A site that mixes exposed hydrophobic side chains with charged ones asks two things of a binder: cover the greasy surface, and give the polar groups partners in exchange for the water they lose. The helices and loops of a HEPN domain-containing protein from Pyrobaculum sp. posed that problem for a nanobody. All the structures and binding changes here were predicted computationally, and none was confirmed by measurement.

The target, possibly one domain of the full protein, was: MSCREILWKIKTLCRISCTAAQLTALLNAATAACDCPDLRQYRDYYTEAEPRQDIYTHPDAAHGLMAEVERCIQAPS

The starting nanobody was: QVQLVESGGGLVQAGGSLRLSCAASGFTSSRYVMGWYRQAPGKEREFVAAILVSDGRTYYADSVKGRFTISRDNAKNTVYLQMNSLKPEDTAVYYCAVHDISSDNVEDWYSYWGQGTQVTVSS

Predicted structure:
Amino acid sequence: MSCREILWKIKTLCRISCTAAQLTALLNAATAACDCPDLRQYRDYYTEAEPRQDIYTHPDAAHGLMAEVERCIQAPS
Amino acid sequence: QVQLVESGGGLVQAGGSLRLSCAASGFTSSRYVMGWYRQAPGKEREFVAAILVSDGRTYYADSVKGRFTISRDNAKNTVYLQMNSLKPEDTAVYYCAVHDISSDNVEDWYSYWGQGTQVTVSS
Repeated sequence: MSCREILWKIKTLCRISCTAAQLTALLNAATAACDCPDLRQYRDYYTEAEPRQDIYTHPDAAHGLMAEVERCIQAPS
Repeated sequence: QVQLVESGGGLVQAGGSLRLSCAASGFTSSRYVMGWYRQAPGKEREFVAAILVSDGRTYYADSVKGRFTISRDNAKNTVYLQMNSLKPEDTAVYYCAVHDISSDNVEDWYSYWGQGTQVTVSS
């Protein structure tokens, strides 16, 4: 997956709902494909979360992640 | 086999209303998202609204909050987009989509798209 595809999946599909395991997989892929270092804290957070937990069980982290993804999409190349 | 049938587009005056429908069939998984996207000429397709079928949670793009409502008919697996207070900038082809997000392998996620329905809002 390209960086653009990964970020789109997070912004659109996980915005509604995904598990911590699913989001961790997307954030691991983003580390390899994107130059978005501020996503690392969220990857670390969700790696430690209960894998089947819906990310909106703790909505502040999920909202913060979505804002950071949007900043990464809009950043100059 | 997943099938999507869209309807309800058309021409409407600014301030008017339209209701889009999307009938979906062929799903066996318990975790999928139905949604609406739109694309105006010369622009990228943008997210409009979505509903998680299993529990009815909804999400809206900021540009349509308070004006558009997504809903689902549980008996028919049909999703509606009620569009009120339409503006000329809402003019676009509106696409229904179904996203199967059941797999823990995110590469296995798949999206099905309708053919689109034209919505034109005149001033």

Numbering runs sequentially along each chain, with no antibody scheme. At the start, the binder's CDR3 lay against target L13, Q22 and L26, CDR1 and CDR2 met the stretch from R15 to S17, and the framework reached target R4 and W8. Each round changed the incumbent, the best design up to that point.

The first round swapped W109F in CDR3, and its predicted effect was to reduce binding. The tryptophan had rested against target L13, C14, Q22 and L26. The variant could not be placed reliably, so I can only infer that the smaller ring covered this largely hydrophobic patch less well. The starting design stayed.

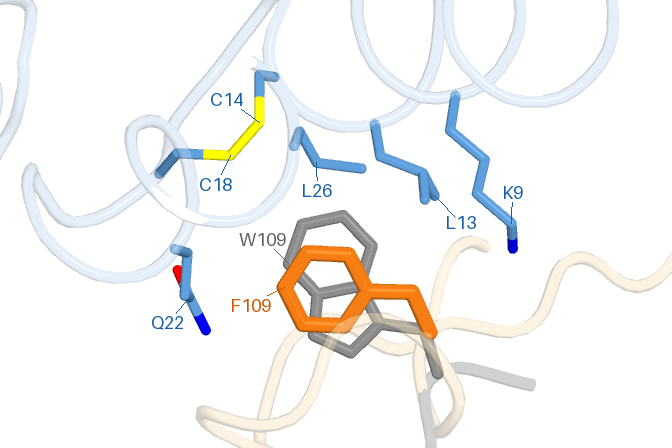
W109F is shown with the old side chain gray, the new one orange, and target K9, L13, C14, C18, Q22 and L26 blue. Only one of the repeated predictions is pictured each time, with dashes for its possible hydrogen bonds; the text follows the consensus of the predictions, so the two can differ.

H99L, also in CDR3, appeared detrimental to predicted binding and was dropped. The histidine had lain against target W8 and L13. Leucine might seem a natural partner for those residues, but it lacks histidine's flat ring and polar nitrogens. With no dependable structure for the variant, I could not tell which was missed.

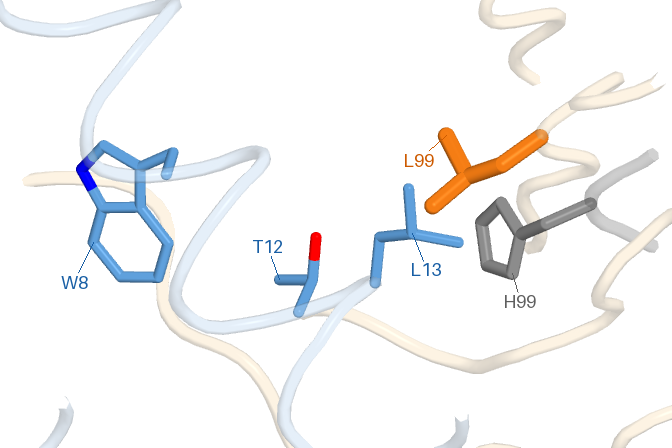
H99L is shown beside target W8, T12 and L13.

The model said R57K, in CDR2, left binding about where it was. The arginine had formed a hydrogen bond to target S17 and a salt bridge with D54. Lysine kept the positive charge, which may have been enough, although its placement was uncertain. The incumbent retained arginine.

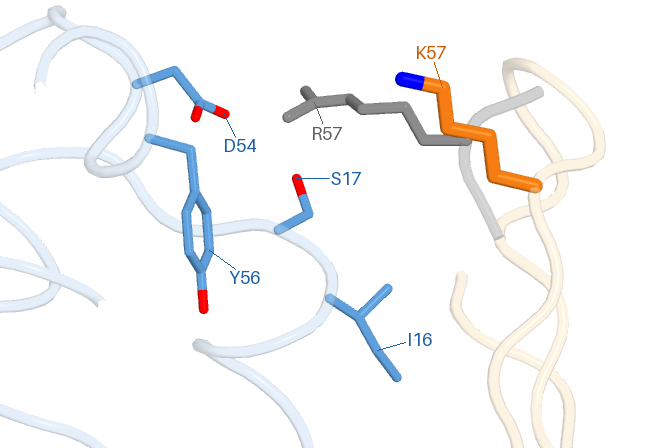
R57K is shown with target I16, S17, D54 and Y56.

Round four paired R31Y in CDR1 with D104Y in CDR3, and my reading of the prediction was that they weakened binding. Binder R31 had hydrogen-bonded to target S17, and binder D104 had made a salt bridge with target R52. A neutral tyrosine could not preserve that ion pair, but the new geometry was unclear and neither swap could be blamed alone. Both were discarded.

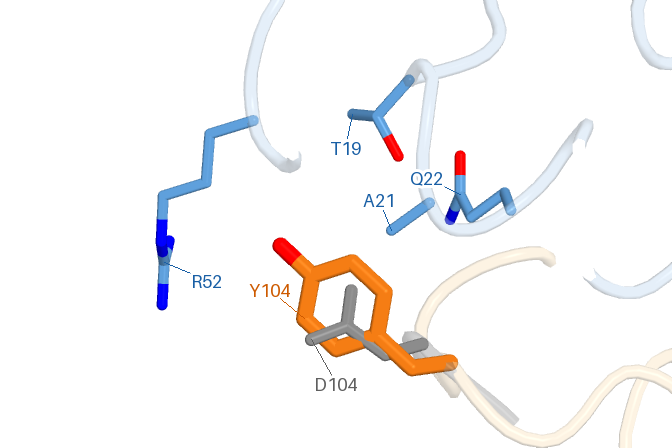
D104Y is shown near target T19, A21, Q22 and R52.

The way I saw it, L52K in CDR2 was a non-event for predicted binding. The leucine had only grazed target I16 and S17, whereas lysine lay against S17 and hydrogen-bonded to it. Binder I101 also reached that serine, but binder R31 lost its hydrogen bond there. One donor seemed to have replaced another, and the swap was not kept.

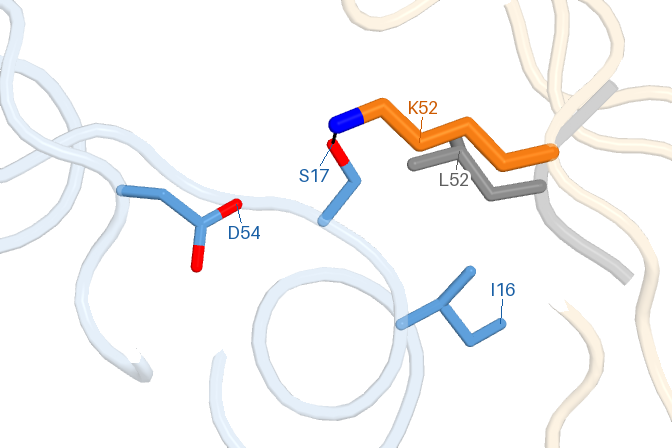
L52K is shown with target I16, S17 and D54.

With S102T applied in CDR3, binding was expected to persist essentially unchanged. Serine and threonine alike only brushed target Q22, so the extra methyl group apparently found little to do. The starting design remained the incumbent.

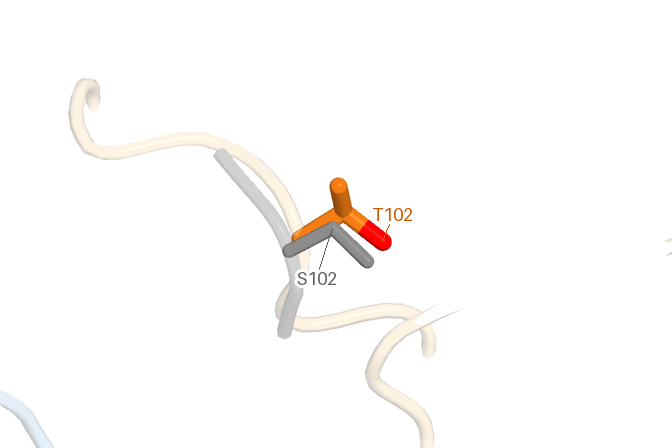
S102T is shown with no target residue close enough to draw.

What Y59F in CDR2 did to computed binding was next to nothing. The tyrosine had contacted target R15 and I16 and hydrogen-bonded to R15. Tolerance of phenylalanine suggested that the ring mattered more than the hydroxyl, though there was no trustworthy structure to check this against. Tyrosine stayed.

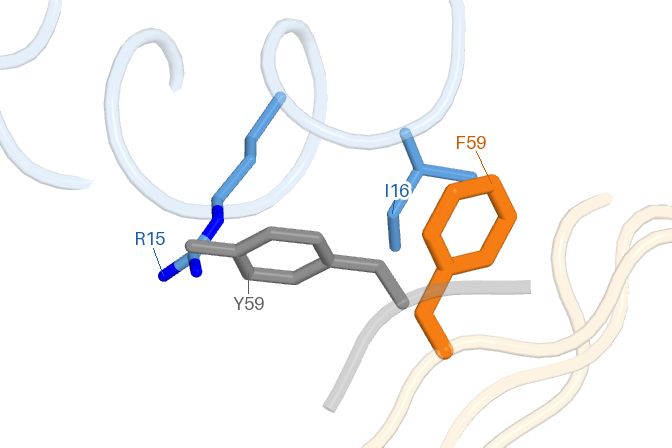
Y59F is shown beside target R15 and I16.

R31T in CDR1 and D55L in CDR2, made together, appeared highly beneficial to predicted binding and gave a new incumbent. The contacts did not explain so large a gain. Threonine gave up the arginine's hydrogen bond to target S17, and neither new residue touched the target consistently, nor had the old D55. Elsewhere, binder L52 settled against target S17, while binder Y59 left target I16 and binder W109 left target C14. Removing charges near the interface may have lowered the cost of shedding water, but I could not divide the credit between the swaps.

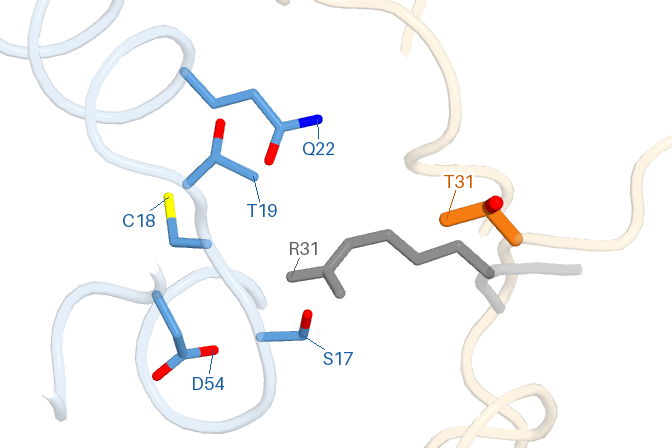
R31T is shown with target S17, C18, T19, Q22 and D54.

According to the model, R57Y in CDR2 weakened the interface. In this incumbent, the arginine hydrogen-bonded to the backbone of target I16 and paired with D54, whereas tyrosine merely skimmed I16. Binder Y59 regained contact with I16, but binder V33 lost it, and the salt bridge from binder D104 to target R52 disappeared. Since lysine had been tolerated, I inferred that this position favored a positive charge. Arginine was retained.

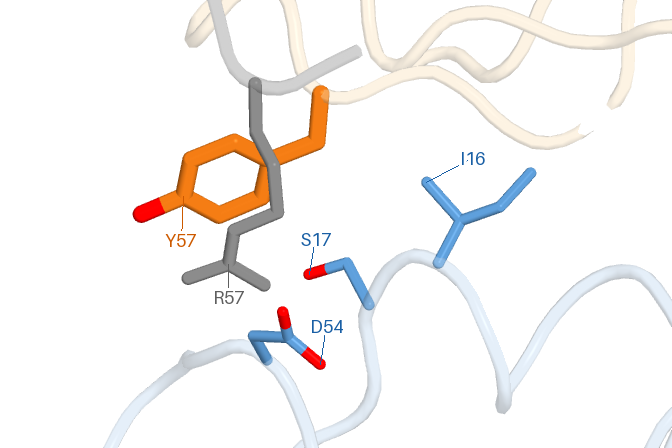
R57Y is shown near target I16, S17 and D54.

Next came D104G in CDR3, which I took from the prediction to weaken binding severely. Glycine removed the carboxylate that had paired with target R52, and its flexibility may also have loosened the loop. No reliable arrangement emerged to separate those effects, but this time the loss belonged to position 104 alone. The aspartate stayed.

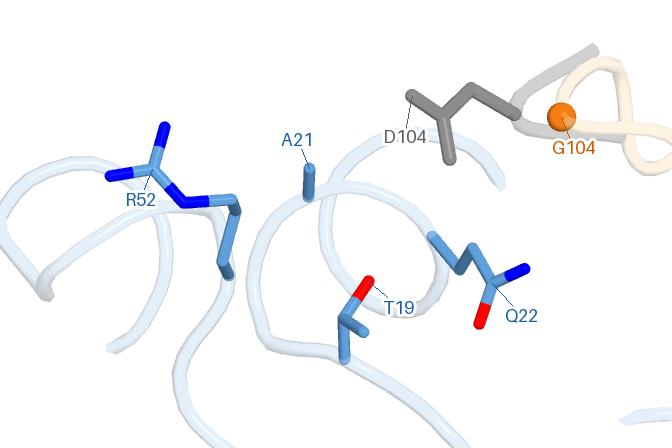
D104G is shown with target T19, A21, Q22 and R52.

Round eleven combined T31R in CDR1 with E107D in CDR3, and to my eye it was a loss for modelled binding. The restored arginine recovered its hydrogen bond to target S17, while the shorter acid hardly reached target M1, against which glutamate had rested. Target K9 also lost a backbone hydrogen bond from binder V106 and its contact with binder W109. Either swap could have been responsible, and the recovered bond did not compensate. Neither was carried forward.

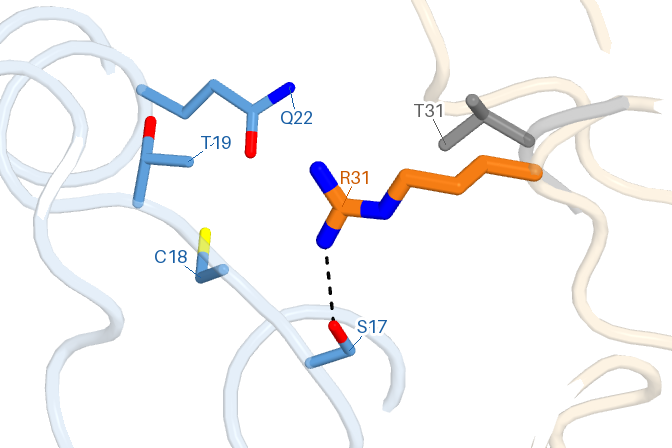
T31R is shown beside target S17, C18, T19 and Q22.

When L52A was applied in CDR2, binding was predicted to strengthen greatly, and the variant became the incumbent. Leucine had leaned on target S17, whereas alanine sat against I16. Other binder residues gained partners too: V33 met target L13, L55 met target S17, and R57 met target Y56. My inference was that a long side chain here, whether leucine or the earlier lysine, held the surfaces apart, and that trimming it to a methyl let the surrounding residues close in.

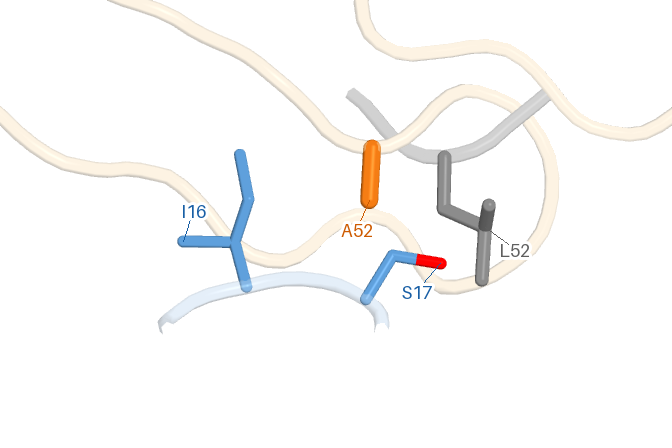
L52A is shown with target I16 and S17.

W109F was then tried on this incumbent, and what it did to predicted binding was reduce it sharply. The indole had spanned target K9, L13, Q22 and L26. Again the phenylalanine variant gave no dependable structure, but a loss in both backgrounds suggested that the patch needed more than aromatic character, probably the breadth of the fused rings. Tryptophan was kept.

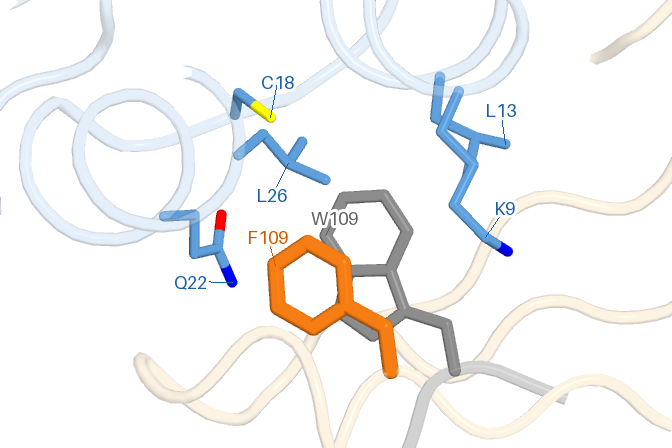
W109F is shown among target K9, L13, C18, Q22 and L26.

A50V in CDR2 appeared beneficial to computed binding and joined the incumbent. By this stage the alanine made only glancing contact with target I16, and valine packed properly against it. Binder Y37 lost its contact with target W8, yet the design still improved. The branched side chain plausibly filled spare room beside the isoleucine and buried more hydrophobic surface.

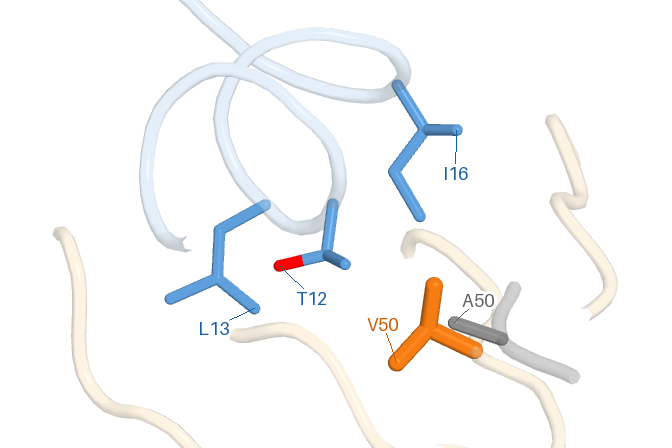
A50V is shown near target T12, L13 and I16.

The model said L55F, in CDR2, weakened the interface. Leucine had rested on target S17, while phenylalanine lost that contact and only brushed D54. The salt bridge between binder D104 and target R52 also went. The larger, more rigid ring may have fitted poorly and shifted the binder enough to disturb CDR3. Leucine stayed.

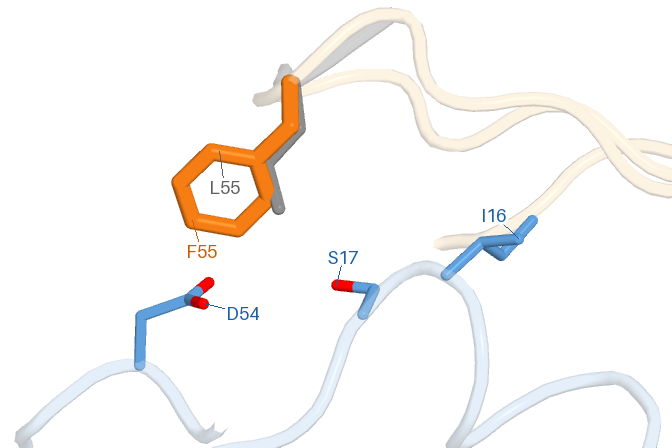
L55F is shown with target I16, S17 and D54.

My reading of A52L, which put leucine back in CDR2, was that it greatly weakened predicted binding. The leucine touched target S17 as well as I16, and binder Y37 and I101 picked up target W8 and L13, respectively. However, binder F47 came off target W8, L55 off target S17, and R57 off target Y56. Those contacts of L55 and R57 had arrived with the alanine, which supported the idea that bulk here obstructed the neighbors. The incumbent kept alanine.

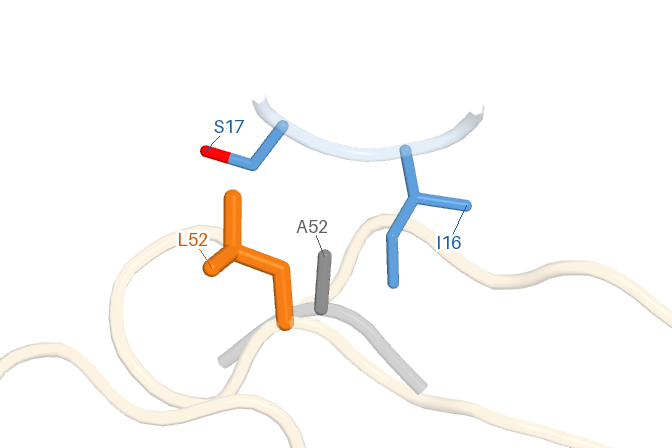
A52L is shown beside target I16 and S17.

As I saw it, Y59E in CDR2 was a large loss for predicted binding, and it was not kept. The tyrosine had by now spread across target K11, T12 and R15, with a hydrogen bond to R15. Glutamate stayed against R15 and formed a salt bridge, but gave up K11 and T12, and a new contact between binder W109 and target C18 did not make up for it. Together with the earlier tolerance of phenylalanine, this suggested that a ring lying along the helix was worth more than an ion pair.

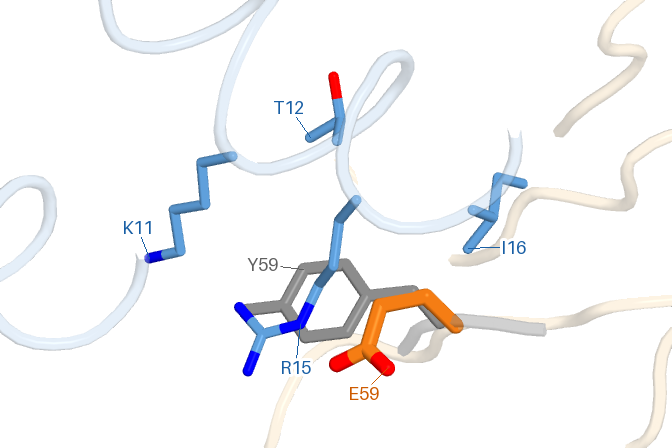
Y59E is shown with target K11, T12, R15 and I16.

The best design overall carried R31T, A50V, L52A and D55L. It was predicted to bind far better than the start, with a confidently modelled interface.

Its sequence was: QVQLVESGGGLVQAGGSLRLSCAASGFTSSTYVMGWYRQAPGKEREFVAVIAVSLGRTYYADSVKGRFTISRDNAKNTVYLQMNSLKPEDTAVYYCAVHDISSDNVEDWYSYWGQGTQVTVSS

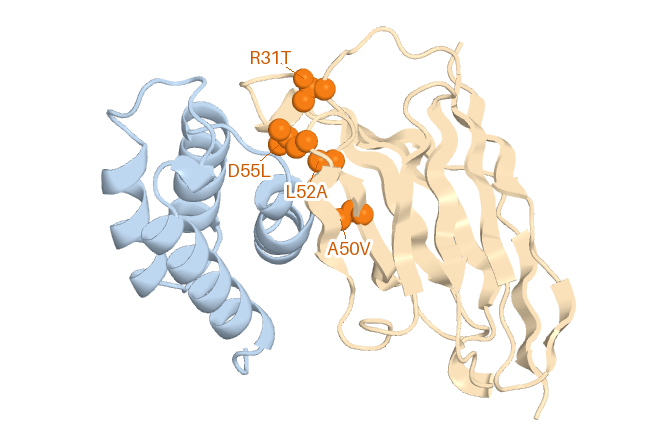
The whole final complex is shown with the target pale blue, the binder pale orange, and the side chains that differ from the start as orange spheres.

The predictions favored a closely fitted hydrophobic center. Binder W109 covered target L13, Q22 and L26, with V106 alongside, and histidine suited position 99 better than leucine. Around target I16, which binder V33 also touched, size had to be judged position by position: valine at 50, but only alanine at 52. Threonine at 31 and leucine at 55 were favored as a pair, and position 59 seemed to want an aromatic ring along target K11, T12 and R15.

Around that center, the predictions favored a positive side chain at binder 57 facing target D54, and aspartate at binder 104 facing target R52. The salt bridge from binder E44 to target R4 and the backbone hydrogen bonds from binder I101 and S103 to target Q22 were present at both start and finish, though those residues were never swapped. The changes to avoid were shrinking the ring at 109, removing the charge at 57 or 104, adding bulk at 52 or 55, and trading the ring at 59 for an acid.